The target was excisionase, with the sequence: MTDEPKKHRFLTISQTAEELNVNQNQIRALLSSGELRGIQVGGRGLWRIGANDIEDFIAETYRRTAERIAAGELKGDGESGPE

The starting binder was a nanobody, numbered sequentially along its chain: QLQLVESGGGLVQPGGSLRLSCEASGFSSSIYVMGWYRQAPGKQRELVAFITPYGKTEYADSVKGRFTISRDNAKNTVYLQMNSLRPEDTAIYYCAATRLTNSGPKTYWGKGTPVTVSS

The predicted pose of the binder on its target:
Amino acid sequence: MTDEPKKHRFLTISQTAEELNVNQNQIRALLSSGELRGIQVGGRGLWRIGANDIEDFIAETYRRTAERIAAGELKGDGESGPE
Amino acid sequence: QLQLVESGGGLVQPGGSLRLSCEASGFSSSIYVMGWYRQAPGKQRELVAFITPYGKTEYADSVKGRFTISRDNAKNTVYLQMNSLRPEDTAIYYCAATRLTNSGPKTYWGKGTPVTVSS
Repeated sequence: MTDEPKKHRFLTISQTAEELNVNQNQIRALLSSGELRGIQVGGRGLWRIGANDIEDFIAETYRRTAERIAAGELKGDGESGPE
Repeated sequence: QLQLVESGGGLVQPGGSLRLSCEASGFSSSIYVMGWYRQAPGKQRELVAFITPYGKTEYADSVKGRFTISRDNAKNTVYLQMNSLRPEDTAIYYCAATRLTNSGPKTYWGKGTPVTVSS
């Protein structure tokens, strides 16, 4: 029995948007571009996004952010560091 | 008020160890990708390690096998255990918290904690 209620093996677009702190249209755009992997189920085009696909997307996005920081491209406006 | 406070830096000889801590306040670090960056004089800030909300960790090639990132959600704290330190590890180490927004990733930074590795 699994007592880990915070993580589903597959999430809806609404659940993924909440998890990633973006709106649902952003999730739809990420799925359309292929940046986020997912599957459509049923005849109504319902999406399901695997937890591993979300984790891979998070890690890849973070790596890209780190590359931009190393290139001198600063992005945050809520920074409290020494900049 | 979102704040990240680093501690644990200092002077250490080559081969030594340090453990850095980063306490988050004003937010739960468990919903962010938490990471450590470092910046040596005259260089750009570079990623050292990160840990996702799901617990996935990644490291820069230069620190793999020597550094370990971890988190304690009950204390809202992220750690960097640094072993087998080398002079090239000398830098100011910054804790960072990153999450997505509708405008892309947003990163919050700590003030930094200096680490000096020298004989």

All structures and changes in binding described here were computed predictions, not laboratory measurements.

## Design 1: Val33Tyr/Lys56Asn

With Val33Tyr/Lys56Asn, predicted binding went down from the baseline, the best design so far, which was still the starting nanobody. In CDR2, Asn56 hydrogen-bonded to the target's Glu55 but gave up lysine's salt bridge to target Asp56. In CDR1, the larger Tyr33 reached the target's Ile58 as well as Tyr62. The binder shifted, and its framework residue Tyr37 lost its hold on target Tyr62. Either mutation could have been responsible.

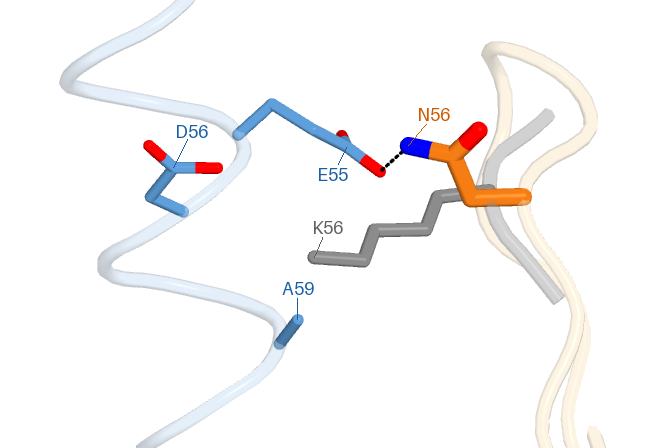
Lys56Asn beside target Glu55, Asp56 and Ala59, with the old side chain gray, the new one orange and target residues blue. Dashes in these pictures mark polar contacts in a single prediction; only those that persist from model to model count as bonds in the text.

## Design 2: Asn102His

Asn102His reduced predicted target engagement relative to the baseline. In CDR3, Asn102 had rested against the target's Val22 and hydrogen-bonded to its Asn23, including the backbone. Histidine kept only a backbone hydrogen bond to target Gln26, suggesting that the small amide suited this loop better than a ring.

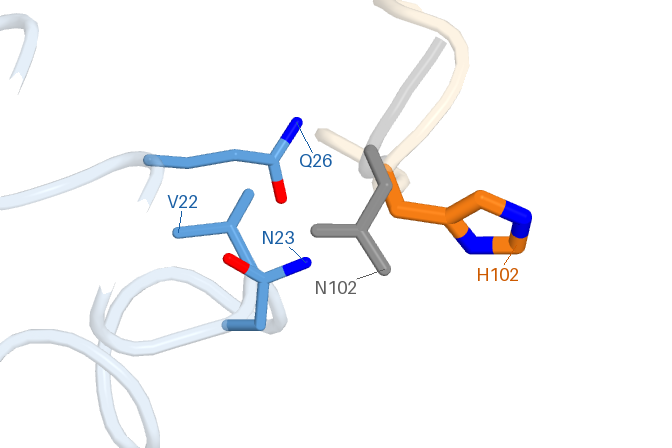
Asn102His beside target Val22, Asn23 and Gln26.

## Design 3: Val33Tyr/Phe50Trp/Thr101Glu

The predicted affinity of Val33Tyr/Phe50Trp/Thr101Glu trailed the baseline's by a wide margin. The binder's Val33 and CDR2 residue Phe50 had both lain against target Tyr62, while Thr101 in CDR3 only grazed the target. Crowding around Tyr62 was a plausible cause, but the mutant could not be placed reliably enough to tell.

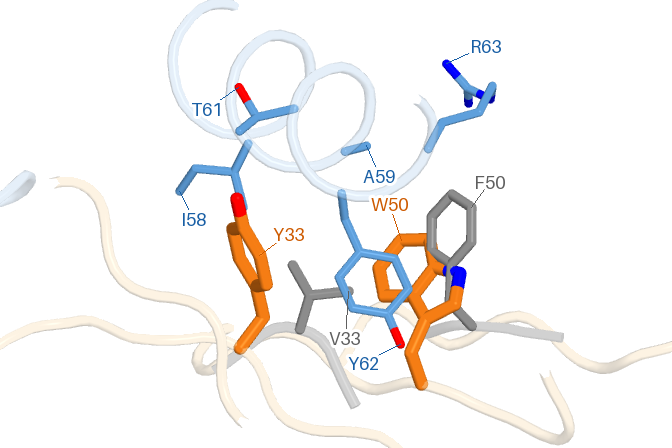
Phe50Trp and Val33Tyr beside target Ile58, Ala59, Thr61, Tyr62 and Arg63.

## Design 4: Gly35Phe/Phe50Tyr

With Gly35Phe/Phe50Tyr, predicted binding fell sharply. Gly35 in CDR1 had just brushed target Tyr62, so the pair added a ring and a hydroxyl near the same target side chain. Again no dependable binding geometry emerged, leaving crowding as a guess.

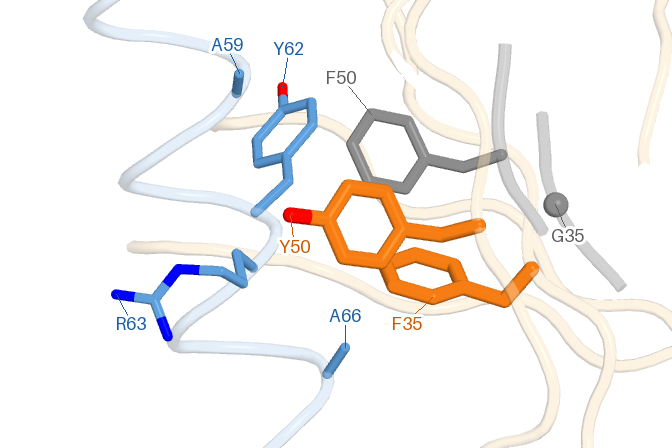
Phe50Tyr and Gly35Phe beside target Ala59, Tyr62, Arg63 and Ala66.

## Design 5: Phe50Trp/Tyr54Arg

Phe50Trp/Tyr54Arg lowered modelled engagement relative to the baseline. In CDR2, Tyr54 had spread across the target's Lys7, Glu19, Ile54, Glu55 and Ile58, hydrogen-bonding to Glu19. Of these, arginine retained only Glu55, while the binder's Trp50 lost contact with target Arg63. The costs of the two mutations could not be separated.

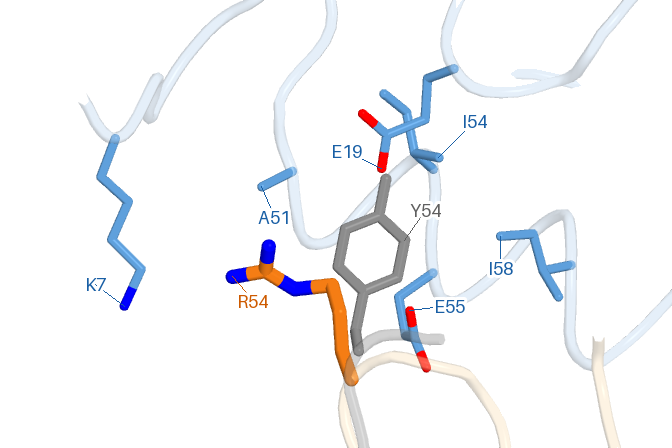
Tyr54Arg beside target Lys7, Glu19, Ile54, Glu55 and Ile58.

## Design 6: Asn102Gln

The affinity predicted for Asn102Gln fell short of the baseline's. Glutamine preserved the amide, yet lost the same contacts with target Val22 and Asn23 as histidine had. Hydrogen bonds depend on distance and angle, and the extra methylene probably carried the amide out of position.

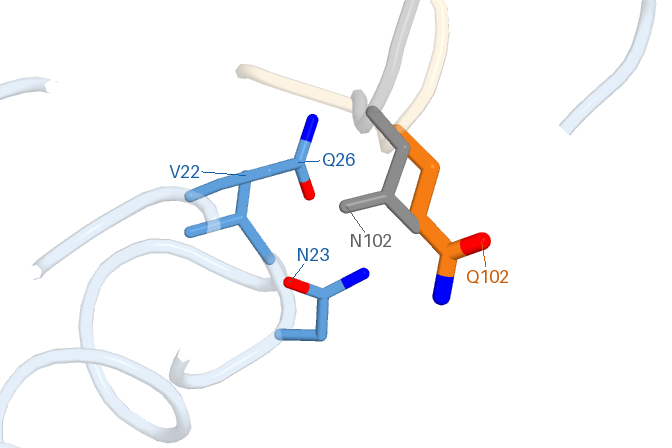
Asn102Gln beside target Val22, Asn23 and Gln26.

## Design 7: Lys56Arg/Thr57Gln/Leu100Phe

With Lys56Arg/Thr57Gln/Leu100Phe, predicted binding stayed about level, and the baseline was retained. The binder's Arg56 preserved the salt bridge to target Asp56, and its neighbor at 57 made no lasting contact before or after. In CDR3, Phe100 extended leucine's contacts with target Leu20 and Phe57 to Ile58 and Thr61. Broader hydrophobic contact brought no net gain in this combination.

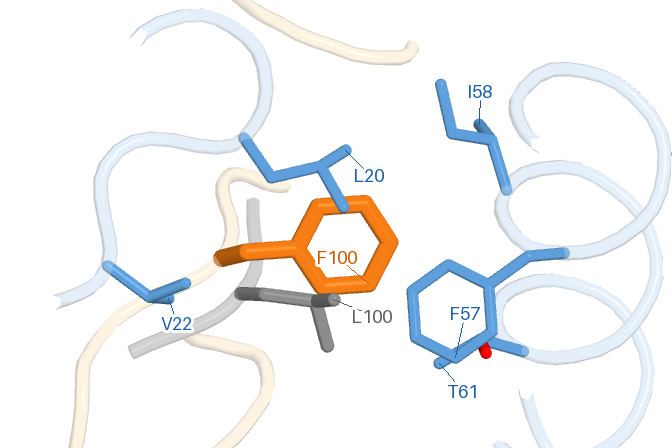
Leu100Phe beside target Leu20, Phe57, Ile58 and Thr61.

## Design 8: Thr52Lys

Thr52Lys weakened predicted engagement relative to the baseline. In CDR2, threonine had sat against target Ile58, whereas lysine lay along the target's Glu55 and Ala59, near the positive Arg63. The binder shifted, losing the hydrogen bonds from its Tyr37 to target Tyr62 and from its Tyr54 to target Glu19. Both length and charge repulsion may have contributed.

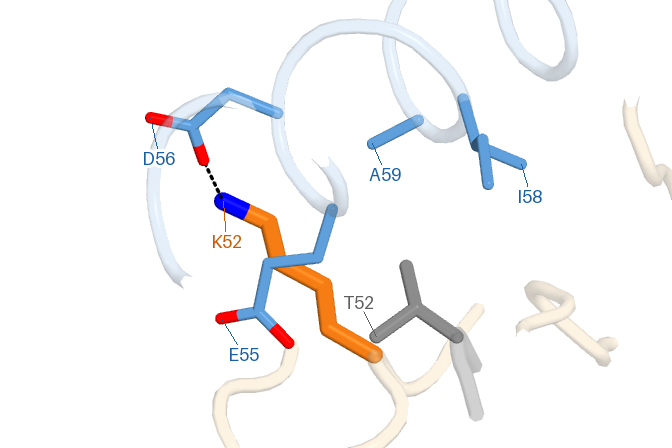
Thr52Lys beside target Glu55, Asp56, Ile58 and Ala59.

## Design 9: Lys56Arg/Ala96Ser/Thr98Ser

The predicted affinity of Lys56Arg/Ala96Ser/Thr98Ser exceeded the baseline's, and this design became the new baseline. In CDR3, Ala96 had scarcely reached target Tyr62, but serine hydrogen-bonded to it, and Ser98 stayed against it as threonine had. The binder's Arg56 kept the salt bridge to target Asp56. The added hydrogen bond was a plausible source of the gain, although Ala96Ser was not tested alone.

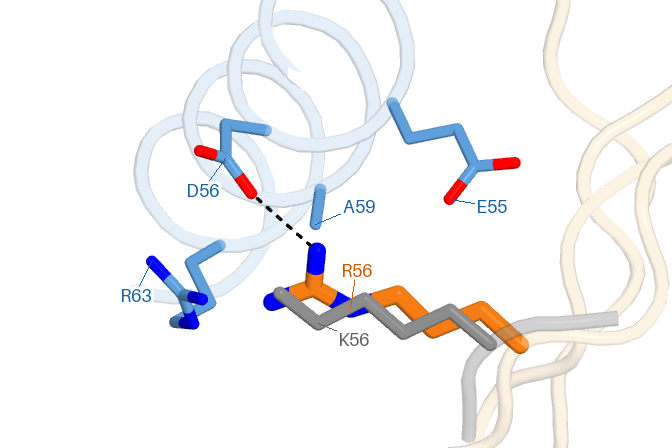
Lys56Arg beside target Glu55, Asp56, Ala59 and Arg63.

## Design 10: Thr101Tyr

With Thr101Tyr, predicted binding hardly moved, and the mutation was not kept. Like threonine, tyrosine only skimmed target Asn21 and Val22, so the ring apparently found nothing more to grip.

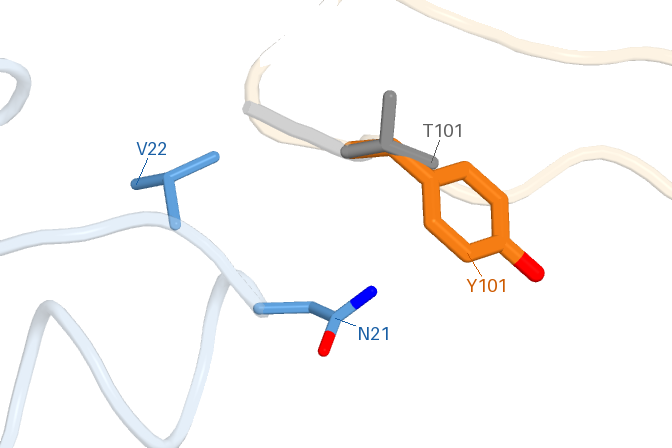
Thr101Tyr beside target Asn21 and Val22.

## Design 11: Arg99Glu

Arg99Glu reduced computed engagement relative to the baseline. Arginine had leaned on target Asn21, while glutamate made no stable contact. The binder's Leu100 and Asn102 also lost backbone hydrogen bonds to target Asn21 and Gln26, respectively, suggesting that arginine helped position this stretch of CDR3.

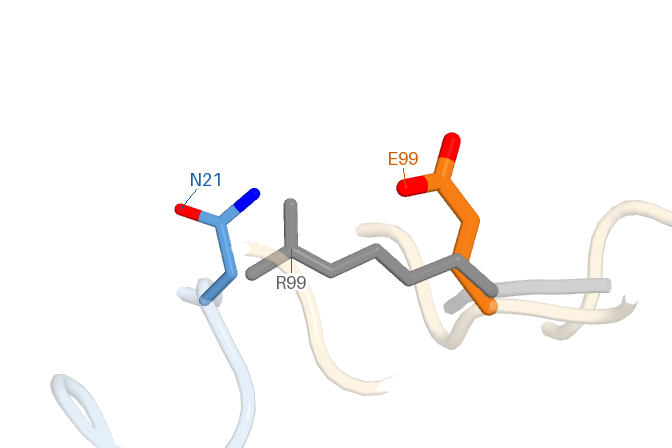
Arg99Glu beside target Asn21.

## Design 12: Val33Ala/Ser98Gly/Pro105Glu

The affinity expected from Val33Ala/Ser98Gly/Pro105Glu trailed the baseline's. The binder's Ala33 still met target Tyr62, but its Gly98 nearly let go of that residue and its Tyr37 lost the hydrogen bond to it. In CDR3, Glu105 gained a salt bridge to target Arg64 while approaching the like-charged target Glu35. Introducing glycine and removing proline may also have loosened the loop.

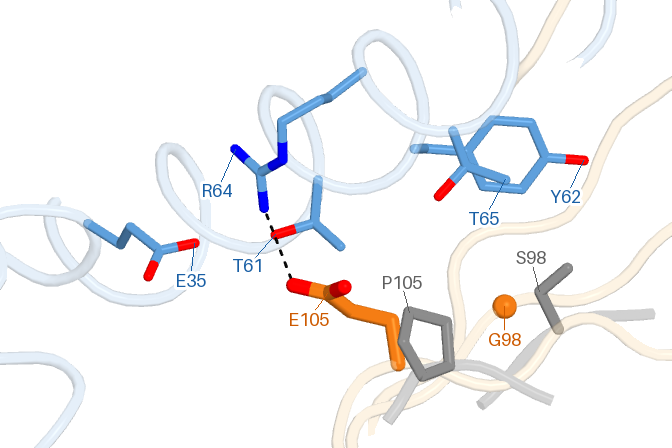
Pro105Glu and Ser98Gly beside target Glu35, Thr61, Tyr62 and Arg64.

## Design 13: Ile31Arg/Tyr54Arg

With Ile31Arg/Tyr54Arg, predicted binding went up, and both mutations entered the baseline. The binder's Arg54 replaced tyrosine's hydrogen bond to target Glu19 with a salt bridge, and its Thr52 gained a hydrogen bond to target Glu55. Position 31 in CDR1 had no persistent contact either way, although an indirect effect was possible. The salt bridge had been absent in Design 5, so the value of Arg54 seemed to depend on the surrounding sequence.

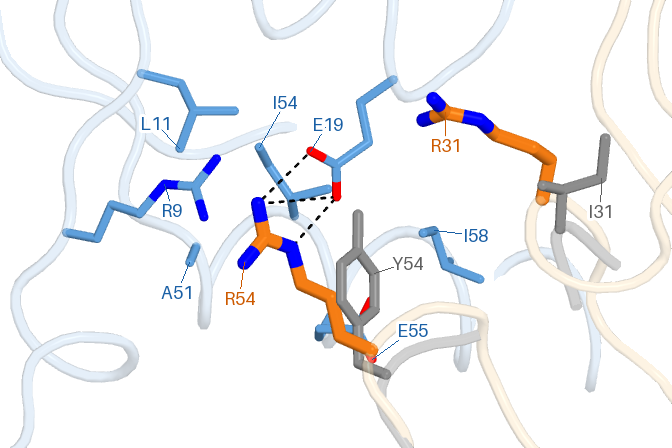
Tyr54Arg and Ile31Arg with target Arg9, Glu19, Glu55 and Ile58.

## Design 14: Lys106Arg

Lys106Arg left predicted engagement comparable to the baseline and was not adopted. Unlike lysine, this CDR3 arginine hydrogen-bonded to the backbone of target Gly78. A bond to a glycine-rich, probably mobile loop may have been worth little.

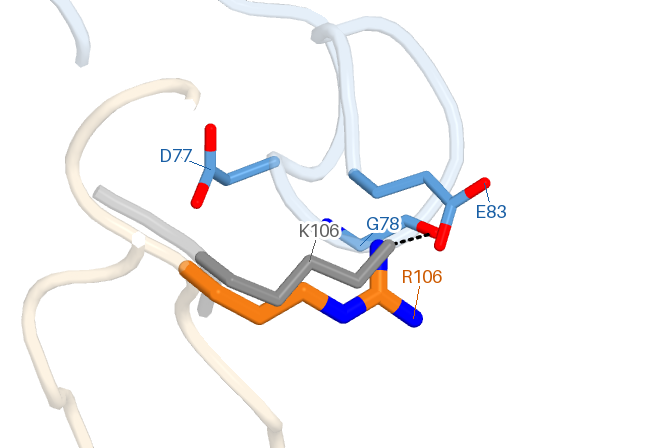
Lys106Arg beside target Asp77, Gly78 and Glu83.

## Design 15: Thr57Gln

The predicted affinity of Thr57Gln roughly equalled that of the baseline, which stayed unchanged. Neither side chain engaged the target consistently from this CDR2 position, as in Design 7.

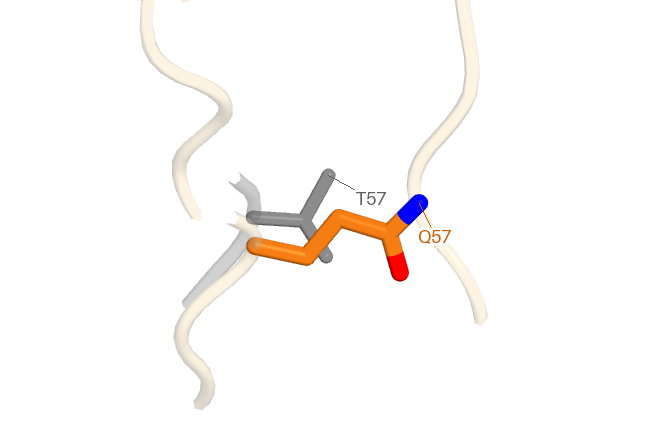
Thr57Gln, with no target residue near enough to draw.

## Design 16: Glu58Trp/Leu100Ser/Asn102Ser

With Glu58Trp/Leu100Ser/Asn102Ser, predicted binding went down. In CDR2, Trp58 touched target Arg63 but could not replace glutamate's salt bridge to it. In CDR3, Ser100 lost the hydrophobic contact with target Phe57, and Ser102 lost the hydrogen bonds to target Asn23 and Gln26. Any of these losses could have mattered.

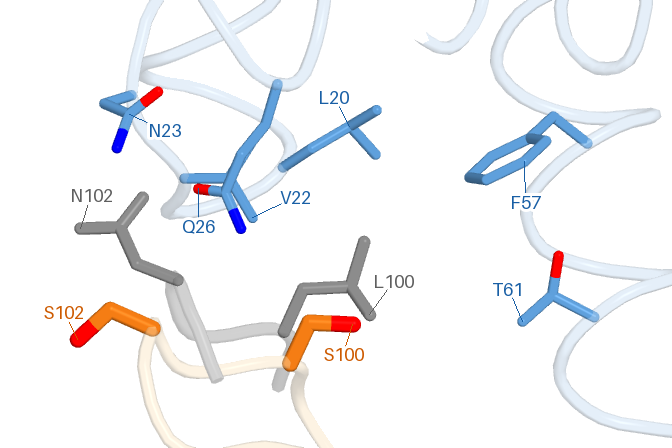
Asn102Ser and Leu100Ser beside target Val22, Asn23, Gln26 and Phe57.

## Design 17: Val33Trp/Leu100Phe

Val33Trp/Leu100Phe greatly reduced modelled engagement relative to the baseline. The binder's Trp33 added contacts with target Ile58 and Thr61, and its Phe100 with target Leu20 and Thr61, but its Tyr37 no longer hydrogen-bonded to target Tyr62. Since Design 7 had tolerated Phe100, suspicion fell on the tryptophan, or on two rings competing for space.

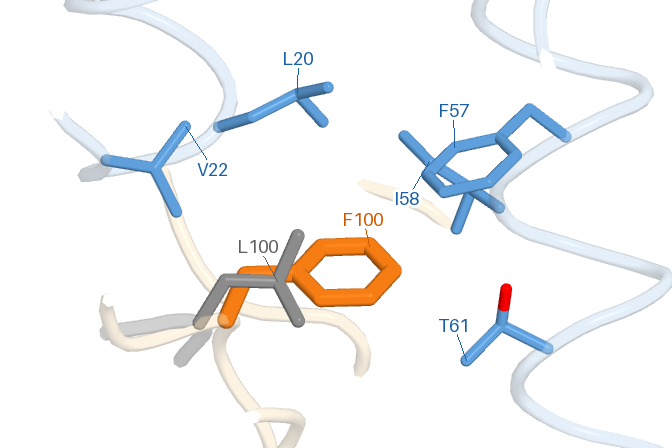
Leu100Phe beside target Leu20, Phe57, Ile58 and Thr61.

## Design 18: Gly35Met

The affinity predicted for Gly35Met surpassed the baseline's, and the mutation was carried forward. Methionine settled against target Tyr62, which glycine had hardly touched, and the binder's Ser98 gained a hydrogen bond to that residue. The flexible side chain probably filled space beside the ring. Framework residues Tyr37 and Leu47 lost their contacts with Tyr62, so the Tyr37 hydrogen bond, missing from several poorer designs, was not indispensable.

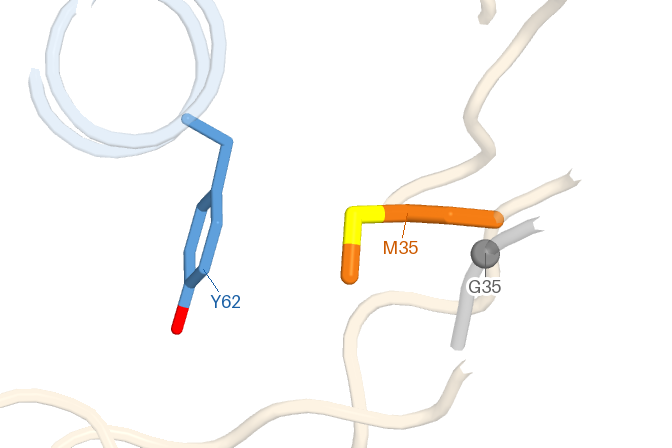
Gly35Met beside target Tyr62.

## Design 19: Arg54Tyr/Arg56Lys/Ser98Thr

With Arg54Tyr/Arg56Lys/Ser98Thr, which restored three starting residues, predicted binding dropped steeply. The binder's Tyr54 offered target Glu19 a hydrogen bond in place of the salt bridge, and its Thr98 touched target Tyr62 without hydrogen-bonding. Lys56 still paired with target Asp56, so the other two reversions seemed likelier causes, though none was isolated.

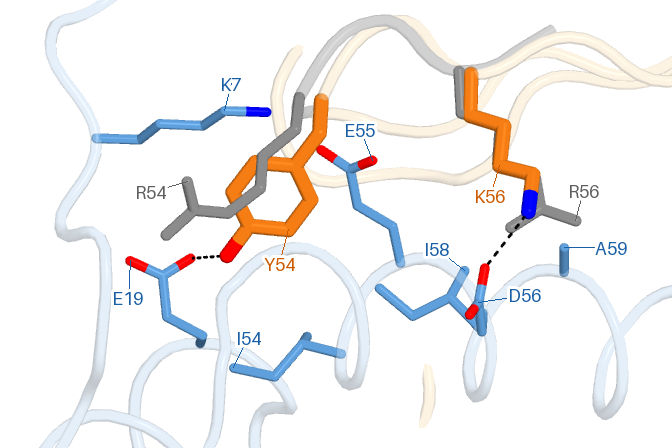
Arg54Tyr and Arg56Lys beside target Glu19, Glu55, Asp56 and Ala59.

## What the predictions favored

The best design was Design 18, carrying Ile31Arg/Gly35Met/Tyr54Arg/Lys56Arg/Ala96Ser/Thr98Ser, and its predicted binding was far better than the starting nanobody's.

Its sequence was: QLQLVESGGGLVQPGGSLRLSCEASGFSSSRYVMMWYRQAPGKQRELVAFITPRGRTEYADSVKGRFTISRDNAKNTVYLQMNSLRPEDTAIYYCSASRLTNSGPKTYWGKGTPVTVSS

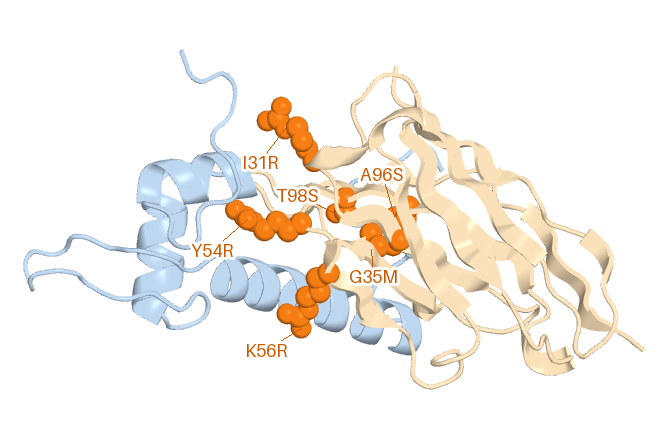
The final complex, with the target pale blue, the binder pale orange and side chains that differ from the start as orange spheres.

The predictions favored a binder that surrounded target Tyr62 with nonaromatic hydrophobic side chains, Val33 and Met35, and a small hydroxyl at Ser98, introduced together with Ser96. Nearby, they favored complementary charges: binder Arg54, Arg56 and Glu58 against target Glu19, Asp56 and Arg63, respectively. In CDR3, they favored Arg99 against target Asn21, a hydrophobic residue at 100 against target Leu20 and Phe57, and the short amide of Asn102 at target Asn23. Framework aromatics Tyr37 and Trp109, never varied, covered target Ile69.

The predictions disfavored lysine at binder position 52, glutamate at 99 and every replacement tried at 102. Designs with aromatics at 33 or 35, or anything larger than phenylalanine at 50, also fared poorly, though these changes were only tested in combinations. The mutations tried at 57, 101 and 106 made little difference.